# Nanobody edits against a bacterial tetratricopeptide repeat protein

Target, a bacterial tetratricopeptide repeat-containing protein: MEKRLAMLENLTSSGKADAFAWYALALEYKSKGRIDDALQTFSTLRDKDPGYIPMYLMAGSMLVEAGREDEARTWLHDGIERASAAGNAHARDEMTALLESIA

Starting nanobody: QVQLVETGGGLVQPGGSLRLSCAASGFTFSKSYMGWARQVPGKGLEWVSRISYDGSAEYQDSVKGRFTISRDNAKSTVYLQMNSLKPEDTAVYYCAKTSKYVPNGLQLWGQGTQVTVSS

In silico complex, binder last:
């Protein structure tokens, strides 16, 4: 159980992890209820690969569930901008719907 | 609540076959994209295969032609048939629920099952 978290922490600290590995680490923190660790990890991923669309919805959704709606709005607005720039109407619309649910 | 439970791992010789199964619960399986990722010792985490709810499948290049992903919506189960196994396939294999809209959009994953390919 804890071995997966340690593996992901080691992988991401190696300097060679791609966006998928960083995203998986954030999801692992989220699954363990470590919301601030997950958010910090999503923020690091955003610095490294701001075009990694899945992180915006997952970070936003996590923050909505945690009652942190102002932070969620920021992540969702950024994600909508990125999905629009990439021509991903489905991802844009999904994040828009979530954003409207908390507006 | 949401659970993904992998079975079918084990030790197999090079050239052998294994079939992994993943029992899913706690979400609408028939409307979900599913997939497999693996953690290869020394190489980190990589996706292996993804299957849409209608059965359309994608594979990483190194497993194309050897691995087949399939699903049984009535049993809420996804499978990975692994043929012509090589030592490089040694890994912990994780069943995953994935995003339909973006590649490698992992949402949830199981605890994994060990596959070891060794003489």
């Amino acid at each position: 159980m804890e071995k997966r978290l340690a593996m992901l922490e080691n992988l991401t600290s190696s300097g060679k992890a791609d966006a998928f590995a960083w995203y998986a680490l954030a999801l692992e923190y989220k699954s363990k209820g470590r919301i601030d660790d997950a958010l910090q990890t999503f923020s690091t991923l955003r610095d490294k690969d701001p075009g990694y669309i899945p992180m915006y919805l997952m970070a936003g959704s996590m923050l909505v569930e945690a009652g942190r709606e102002d932070e969620a709005r920021t992540w969702l607005h950024d994600g909508i901008e990125r999905a629009s720039a990439a021509g991903n109407a489905h991802a844009r619309d999904e994040m828009t719907a979530l954003l409207e649910s908390i507006a | 609540q949401v659970q993904l439970v992998e079975t079918g791992g084990g030790l197999v010789q090079p050239g052998g076959s294994l079939r992994l199964s993943c029992a899913a619960s706690g979400f609408t399986f028939s409307k979900s994209y599913m997939g497999w990722a693996r953690q290869v010792p020394g190489k980190g985490l990589e996706w292996v295969s993804r299957i849409s709810y209608d059965g359309s499948a994608e594979y990483q290049d190194s497993v194309k032609g050897r691995f087949t992903i399939s699903r049984d919506n009535a049993k809420s189960t996804v499978y990975l048939q692994m043929n012509s196994l090589k030592p490089e396939d040694t890994a912990v294999y994780y069943c995953a629920k994935t995003s339909k809209y973006v590649p490698n959009g992992l949402q949830l994953w199981g605890q994994g099952t060990q596959v070891t390919v060794s003489s």

The site was mostly helical. The nanobody's CDR3 lay across target F20, Y23, A24 and L27, the Y52–P54 stretch, and N88, H90 and E94. Its framework also took part: Q39 met target M7, L45 and W47 met target F20, and Y94, W109 and G110 gathered around target R4.

Numbering is sequential along each chain and follows no antibody scheme. All structures and binding changes here were computed, not measured.

## 1. K100N

K100, in the binder's CDR3, had no steady contact with the target. Predicted affinity increased with asparagine, and this mutant became the working design. N100 rested against target H90, while binder Y101 gained target I53 and P54, and binder N104 gained target F20. The shorter, neutral side chain may have let the loop settle closer.

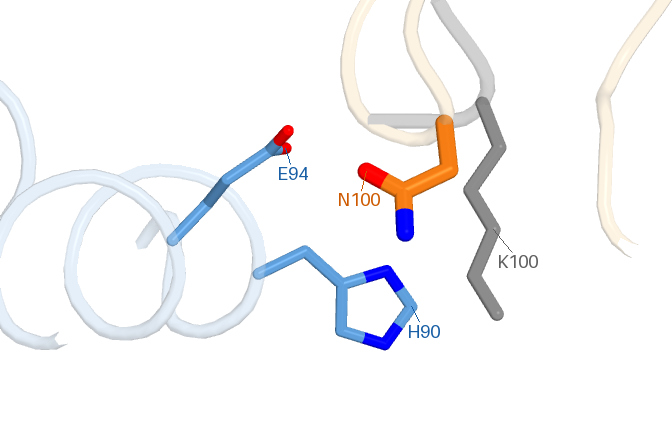
K100N near target H90 and E94, with the old side chain gray, the new one orange and target residues blue. Only one of the repeated predictions is pictured each time, with dashes for its possible hydrogen bonds; the text follows the consensus of the predictions, so the two can differ.

## 2. Q107Y

Binder Q107, which leaned on target M58, became tyrosine. The edit was predicted to diminish binding and was dropped. Y107 reached target L57 and M58 and hydrogen-bonded to target E94, added contacts that do not explain the loss.

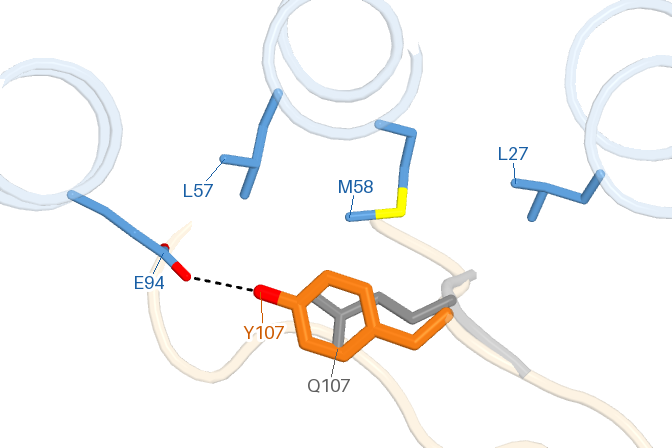
Q107Y with target L27, L57, M58 and E94.

## 3. L106S

Serine replaced binder L106, which sat among target F20, Y23, A24 and L27 and made a backbone hydrogen bond to Y23. Predicted affinity decreased sharply, so leucine stayed. No reliable pose emerged, possibly because a small polar group could not cover this hydrophobic patch.

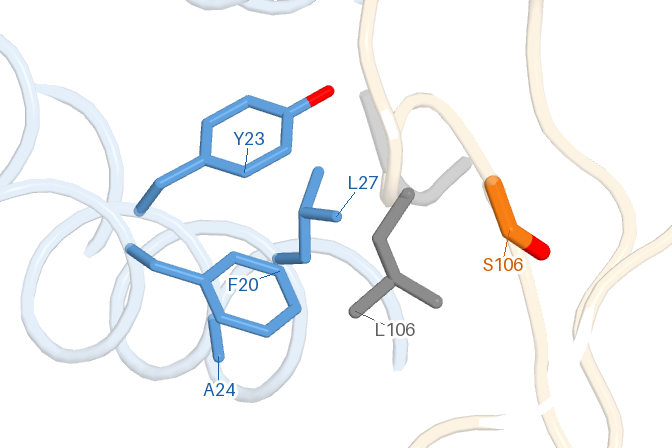
L106S laid onto the earlier pose, with target F20, Y23, A24 and L27.

## 4. N100L/N104A/G105M/Q107T

Before these edits, binder N100 touched target H90, N104 met target F20 and Y52, G105 grazed target Y23 and P54, and Q107 met target M58. The mutant was far less likely to bind, by the model, and was discarded. It could not be placed with confidence, and no single edit can be blamed.

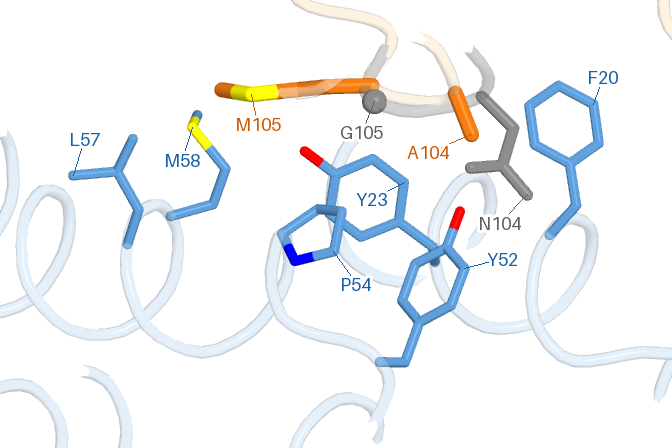
N104A and G105M amid target F20, Y23, Y52 and P54.

## 5. Y101W/V102A/N104D/L108D

Binder Y101 lay on target I53, P54 and A91, with a backbone hydrogen bond to N88. Binder V102 touched target P54, N104 met target F20 and Y52, and L108 had no steady partner. Together the edits were predicted to boost binding, and all four entered the working design.

W101 kept the tyrosine's packing partners, added target H90 and hydrogen-bonded to target E94 instead of N88. D104 kept a backbone hydrogen bond to target Y52 and added further hydrogen bonding there. A102 only brushed target P54, D108 stayed free, and binder Q107 loosened from target M58. The larger ring and new polar contacts may have helped, but their effects were not separated here.

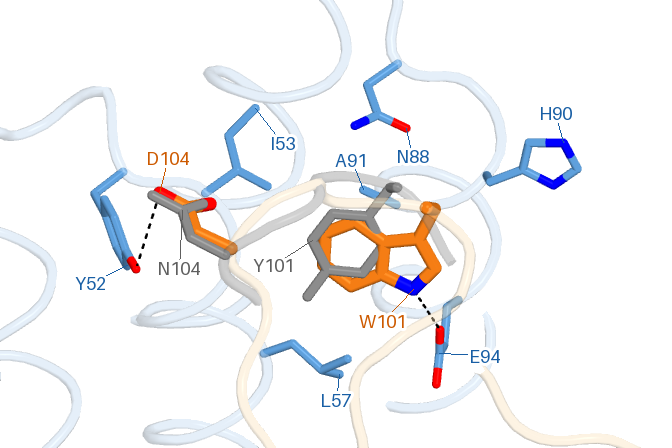
Y101W and N104D with target Y52, I53, N88, H90 and E94.

## 6. G105Y

Binder G105, in only glancing contact with target Y23 and P54, became tyrosine. This was predicted to be harmless but no improvement, and glycine stayed. Y105 lay against target P54, while binder W101 exchanged packing on target P54 for E94, perhaps an even trade.

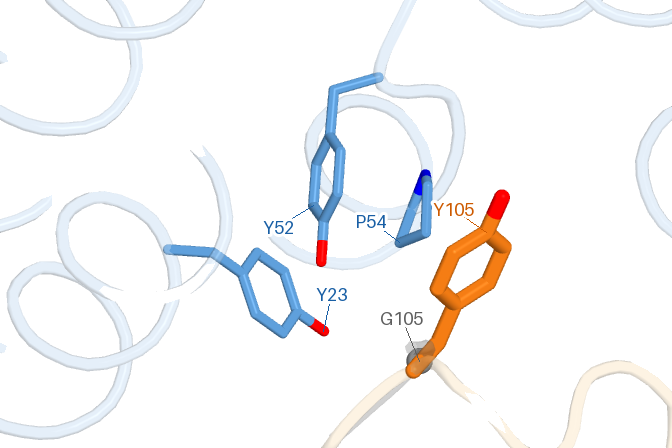
G105Y beside target Y23, Y52 and P54.

## 7. G105N

The same glycine beside target Y23 and P54 next became asparagine. Predicted affinity decreased, and the edit was not kept. N105 hydrogen-bonded to target Y23 and touched P54. The bond may not have repaid the cost of stripping water from the amide.

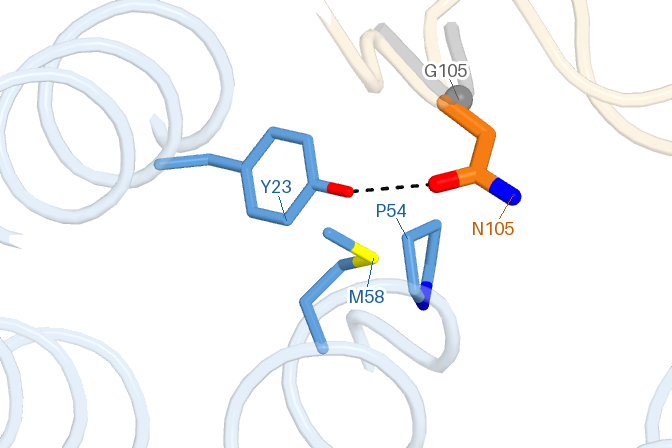
G105N beside target Y23, P54 and M58.

## 8. S32A/D54S/T98F/W101Y

Binder S32 (CDR1), D54 (CDR2) and T98 (CDR3) had no steady contacts, whereas W101 spanned target I53, P54, H90 and A91 and bonded to E94. The set was predicted to be harmful and was left out. A32 and S54 remained free, and F98 skimmed target F20. Y101 regained the backbone bond to target N88 and reached L57, but lost I53 and the E94 bond. Removing tryptophan is a plausible cause, though this mutant did not isolate it.

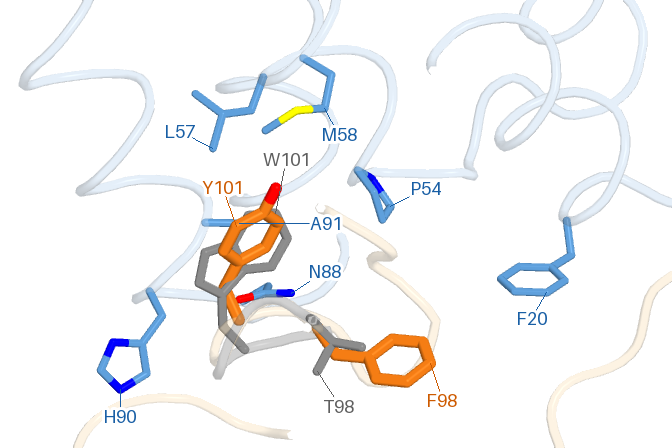
W101Y and T98F with target F20, P54, L57, N88 and H90.

## 9. L106D

Aspartate replaced binder L106, then in contact with target F20, Y23 and L27. The model made this mutant much less likely to bind, and it was rejected. There was no dependable pose to inspect, but burying a charge against nonpolar side chains would probably be costly.

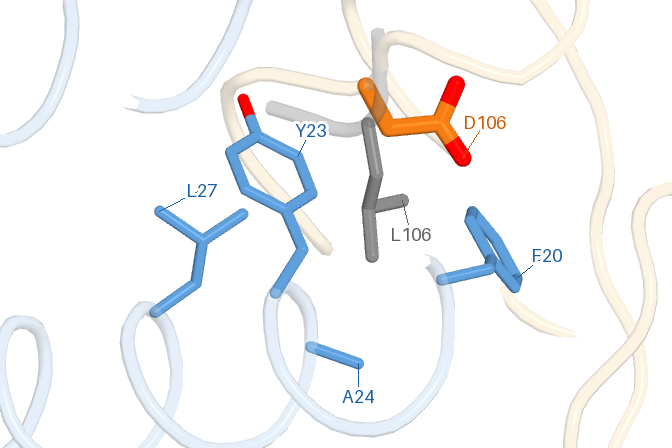
L106D with target F20, Y23, A24 and L27.

## 10. L106H

Histidine took the same leucine's place against target F20, Y23 and L27. It was predicted to diminish binding greatly, and leucine was retained. H106 held target F20 and the backbone bond to Y23 but lost the packing on Y23 and L27. Binder W109 also lost target L8 and its backbone bond to R4. A flat, polar ring seemed to fit the patch poorly.

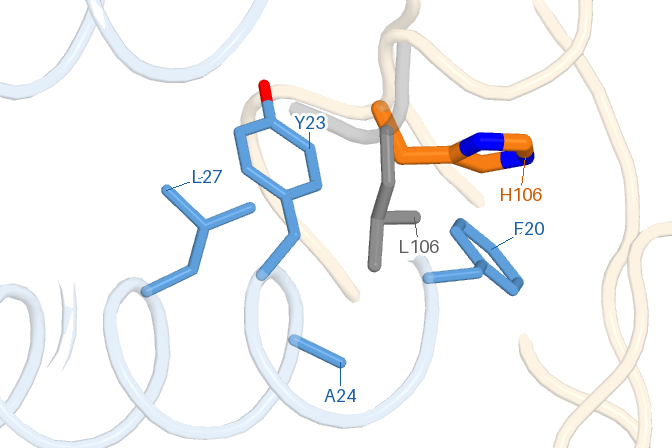
L106H with target F20, Y23, A24 and L27.

## 11. L106A

Alanine trimmed the leucine that covered target F20, Y23 and L27 to a methyl group. Predicted affinity decreased steeply, leaving the working design unchanged. A106 kept only the backbone bond to target Y23, and binder W109 suffered the same losses as with histidine. Together with the other substitutions here, this suggested a need for both bulk and nonpolar character.

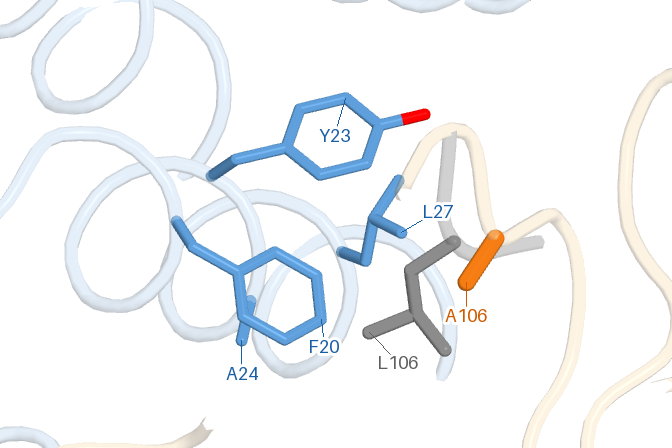
L106A with target F20, Y23, A24 and L27.

## 12. Q107Y

Binder Q107, by now only brushing target L27 and M58, again became tyrosine. This time the edit was predicted to be helpful, and it joined the working design. Y107 packed against target L57 and M58 and hydrogen-bonded to E94, although binder D104 lost its backbone bond to target Y52 and binder L106 lost packing on target Y23 and L27.

The tyrosine's contacts matched those in mutant 2, so they alone cannot explain the reversal. Its value apparently depended on the surrounding loop, which the edits of mutant 5 had changed.

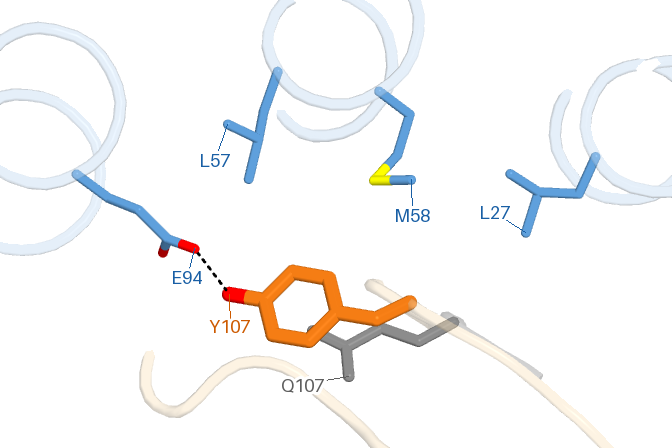
Q107Y with target L27, L57, M58 and E94.

## 13. W101V/D104F/G105I/Y107I

Binder W101 and Y107 both packed on the target and bonded to its E94, D104 bonded to target Y52, and G105 grazed target Y23 and P54. Replacing all four was predicted to be very harmful, and none of the edits was kept. I105 pressed on target Y23 and P54, but V101, F104 and I107 made only faint contact. Losing aromatic packing and hydrogen bonds together probably outweighed that gain.

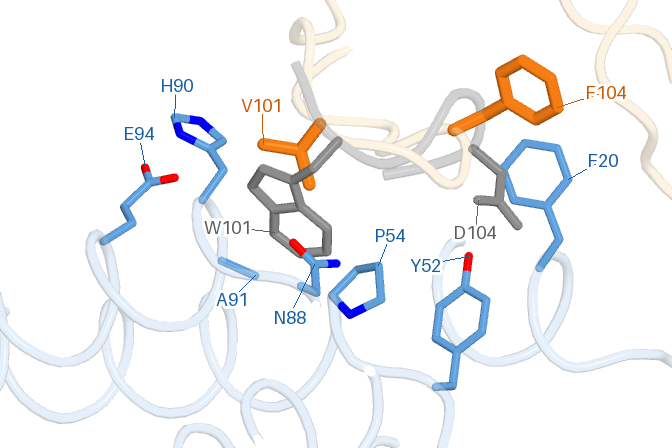
W101V and D104F with target F20, Y52, N88, H90 and E94.

## 14. G105L

Leucine replaced binder G105 at the edge of target Y23 and P54. Predicted affinity was essentially unchanged, so glycine remained. L105 touched target P54 and binder Y107 gained packing on target E94, while binder W101 lost target N88. As with tyrosine here, gains and losses may have cancelled.

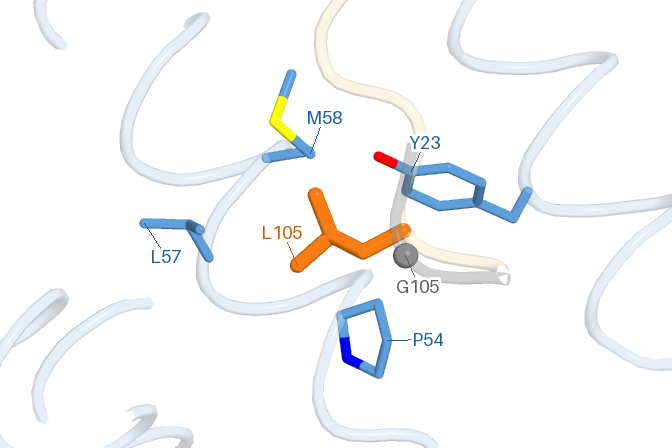
G105L near target Y23, P54, L57 and M58.

## 15. W101S

Serine replaced binder W101, which covered target I53, P54, N88, H90 and A91 and bonded to E94. A large decrease in predicted affinity followed, and tryptophan stayed. S101 still touched target H90 and A91 and hydrogen-bonded to E94 and, through backbone, N88, but it no longer reached I53 or P54. Hydrogen bonds apparently could not substitute for the ring's broad surface.

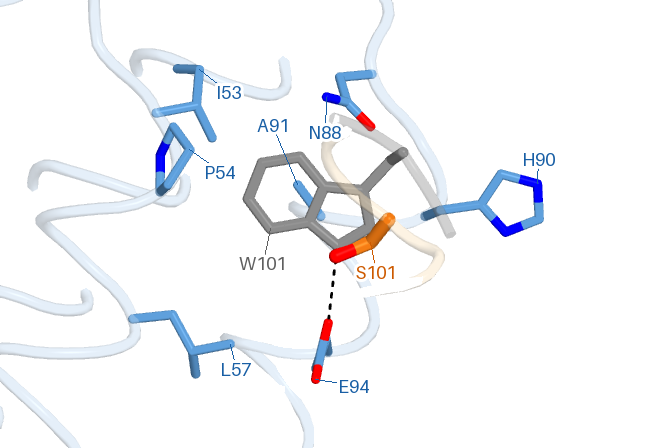
W101S with target I53, P54, N88, H90, A91 and E94.

## 16. N100W/D104R/G105F/L106K

Binder N100 and G105 touched the target only lightly, while D104 engaged target F20 and Y52, and L106 engaged target F20 and Y23. The combination was predicted to diminish binding severely and was set aside. It gave no trustworthy pose. A charge at position 106 is a likely contributor, given the single edits there, but the other changes could also have mattered.

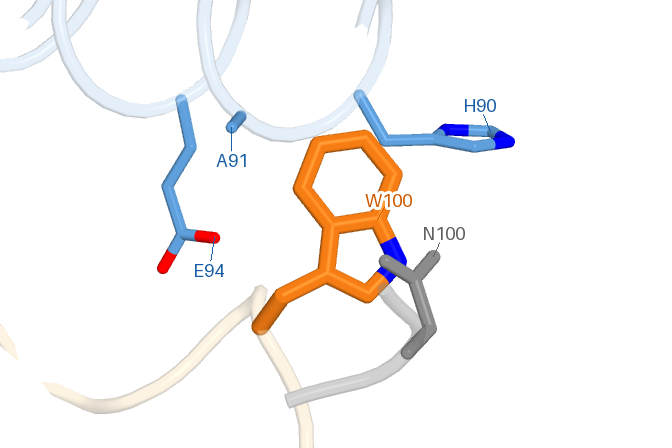
N100W laid onto the earlier pose, with target H90, A91 and E94.

## 17. G105F

Binder G105, still scarcely meeting target Y23 and P54, became phenylalanine. By the model, the mutant was less likely to bind, and it was not adopted. F105 contacted target Y23, P54, L57 and M58, but binder Y107 lost target L57 and binder D104 lost its bond to target Y52. The ring may have crowded its neighbors. Size alone was no explanation, since tyrosine had been tolerated before Y107 was present.

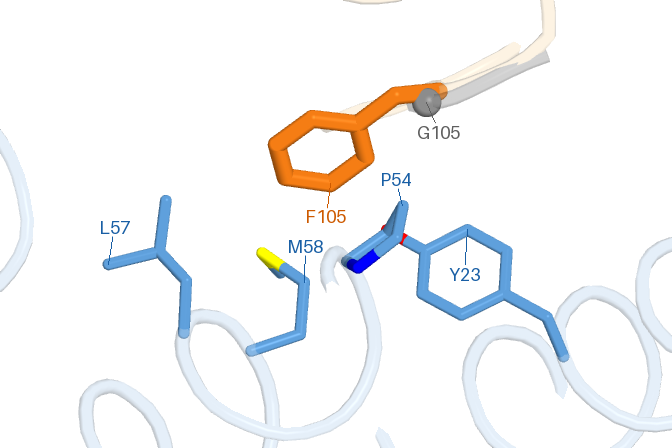
G105F near target Y23, P54, L57 and M58.

## 18. D104M

Methionine replaced binder D104, which touched target F20 and Y52 and hydrogen-bonded to the latter. The edit was predicted to be harmful, and aspartate was kept. M104 retained target F20 but held Y52 only through a backbone bond, and binder W101 lost target N88. A short hydrogen-bond acceptor seemed a better partner for the target tyrosine.

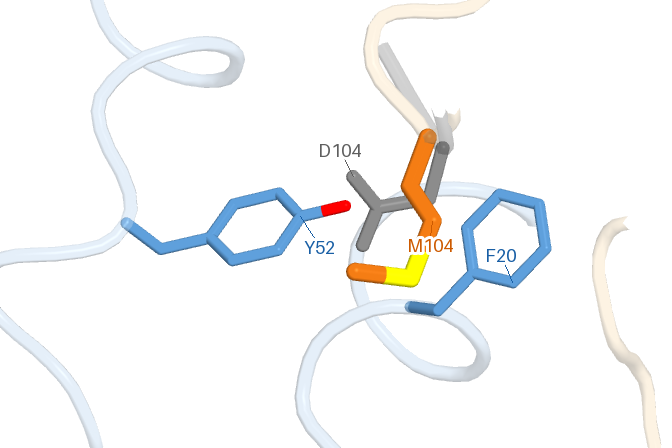
D104M beside target F20 and Y52.

## 19. W101I

Isoleucine replaced binder W101, the bridge from target I53 and P54 to N88, H90, A91 and E94. Predicted affinity decreased greatly, and the working design stood. I101 kept only packing on target A91 and a backbone bond to N88. Hydrophobicity without the indole's reach was apparently insufficient.

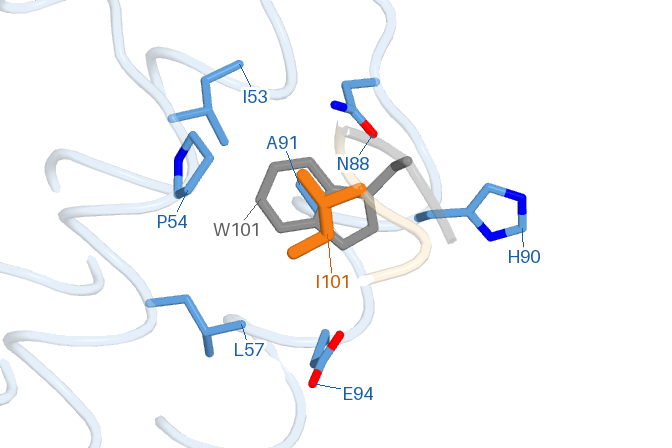
W101I with target I53, P54, N88, H90, A91 and E94.

## The final design and what the target wants

The best design was mutant 12, carrying K100N/Y101W/V102A/N104D/Q107Y/L108D. Its predicted affinity was far above that of the start, and its interface was modelled with confidence.

Final sequence: QVQLVETGGGLVQPGGSLRLSCAASGFTFSKSYMGWARQVPGKGLEWVSRISYDGSAEYQDSVKGRFTISRDNAKSTVYLQMNSLKPEDTAVYYCAKTSNWAPDGLYDWGQGTQVTVSS

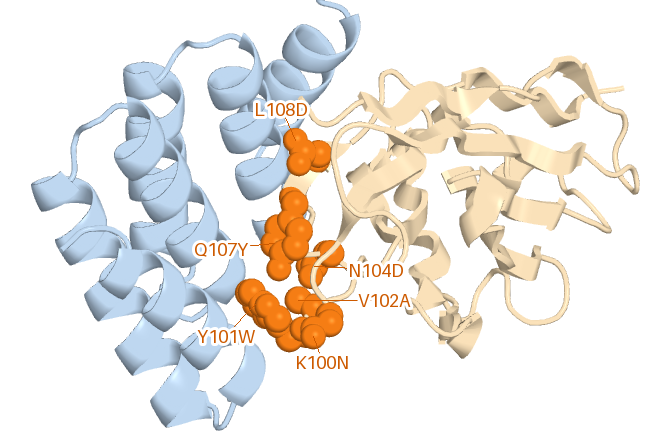
The final complex, with the target pale blue, the binder pale orange and side chains that differ from the start as orange spheres.

The predictions favor tryptophan at binder position 101, spanning target I53 and P54 to H90 and A91, and leucine at 106, on the hydrophobic patch around target F20. They also favor aspartate at 104, bonded to target Y52. Within this edited loop, they prefer tyrosine at 107, which covers target L57 and M58 and shares target E94 with binder W101. Asparagine is preferred over lysine at 100. Framework Q39, L45, Y94, W109 and G110, never edited, complete the interface around target R4, M7, L8, F20 and A24.

The predictions argue against small, polar or charged residues at binder position 106, smaller nonaromatic ones at 101, and methionine at 104. Position 105 can stay glycine, since the added contacts of larger side chains brought no predicted gain.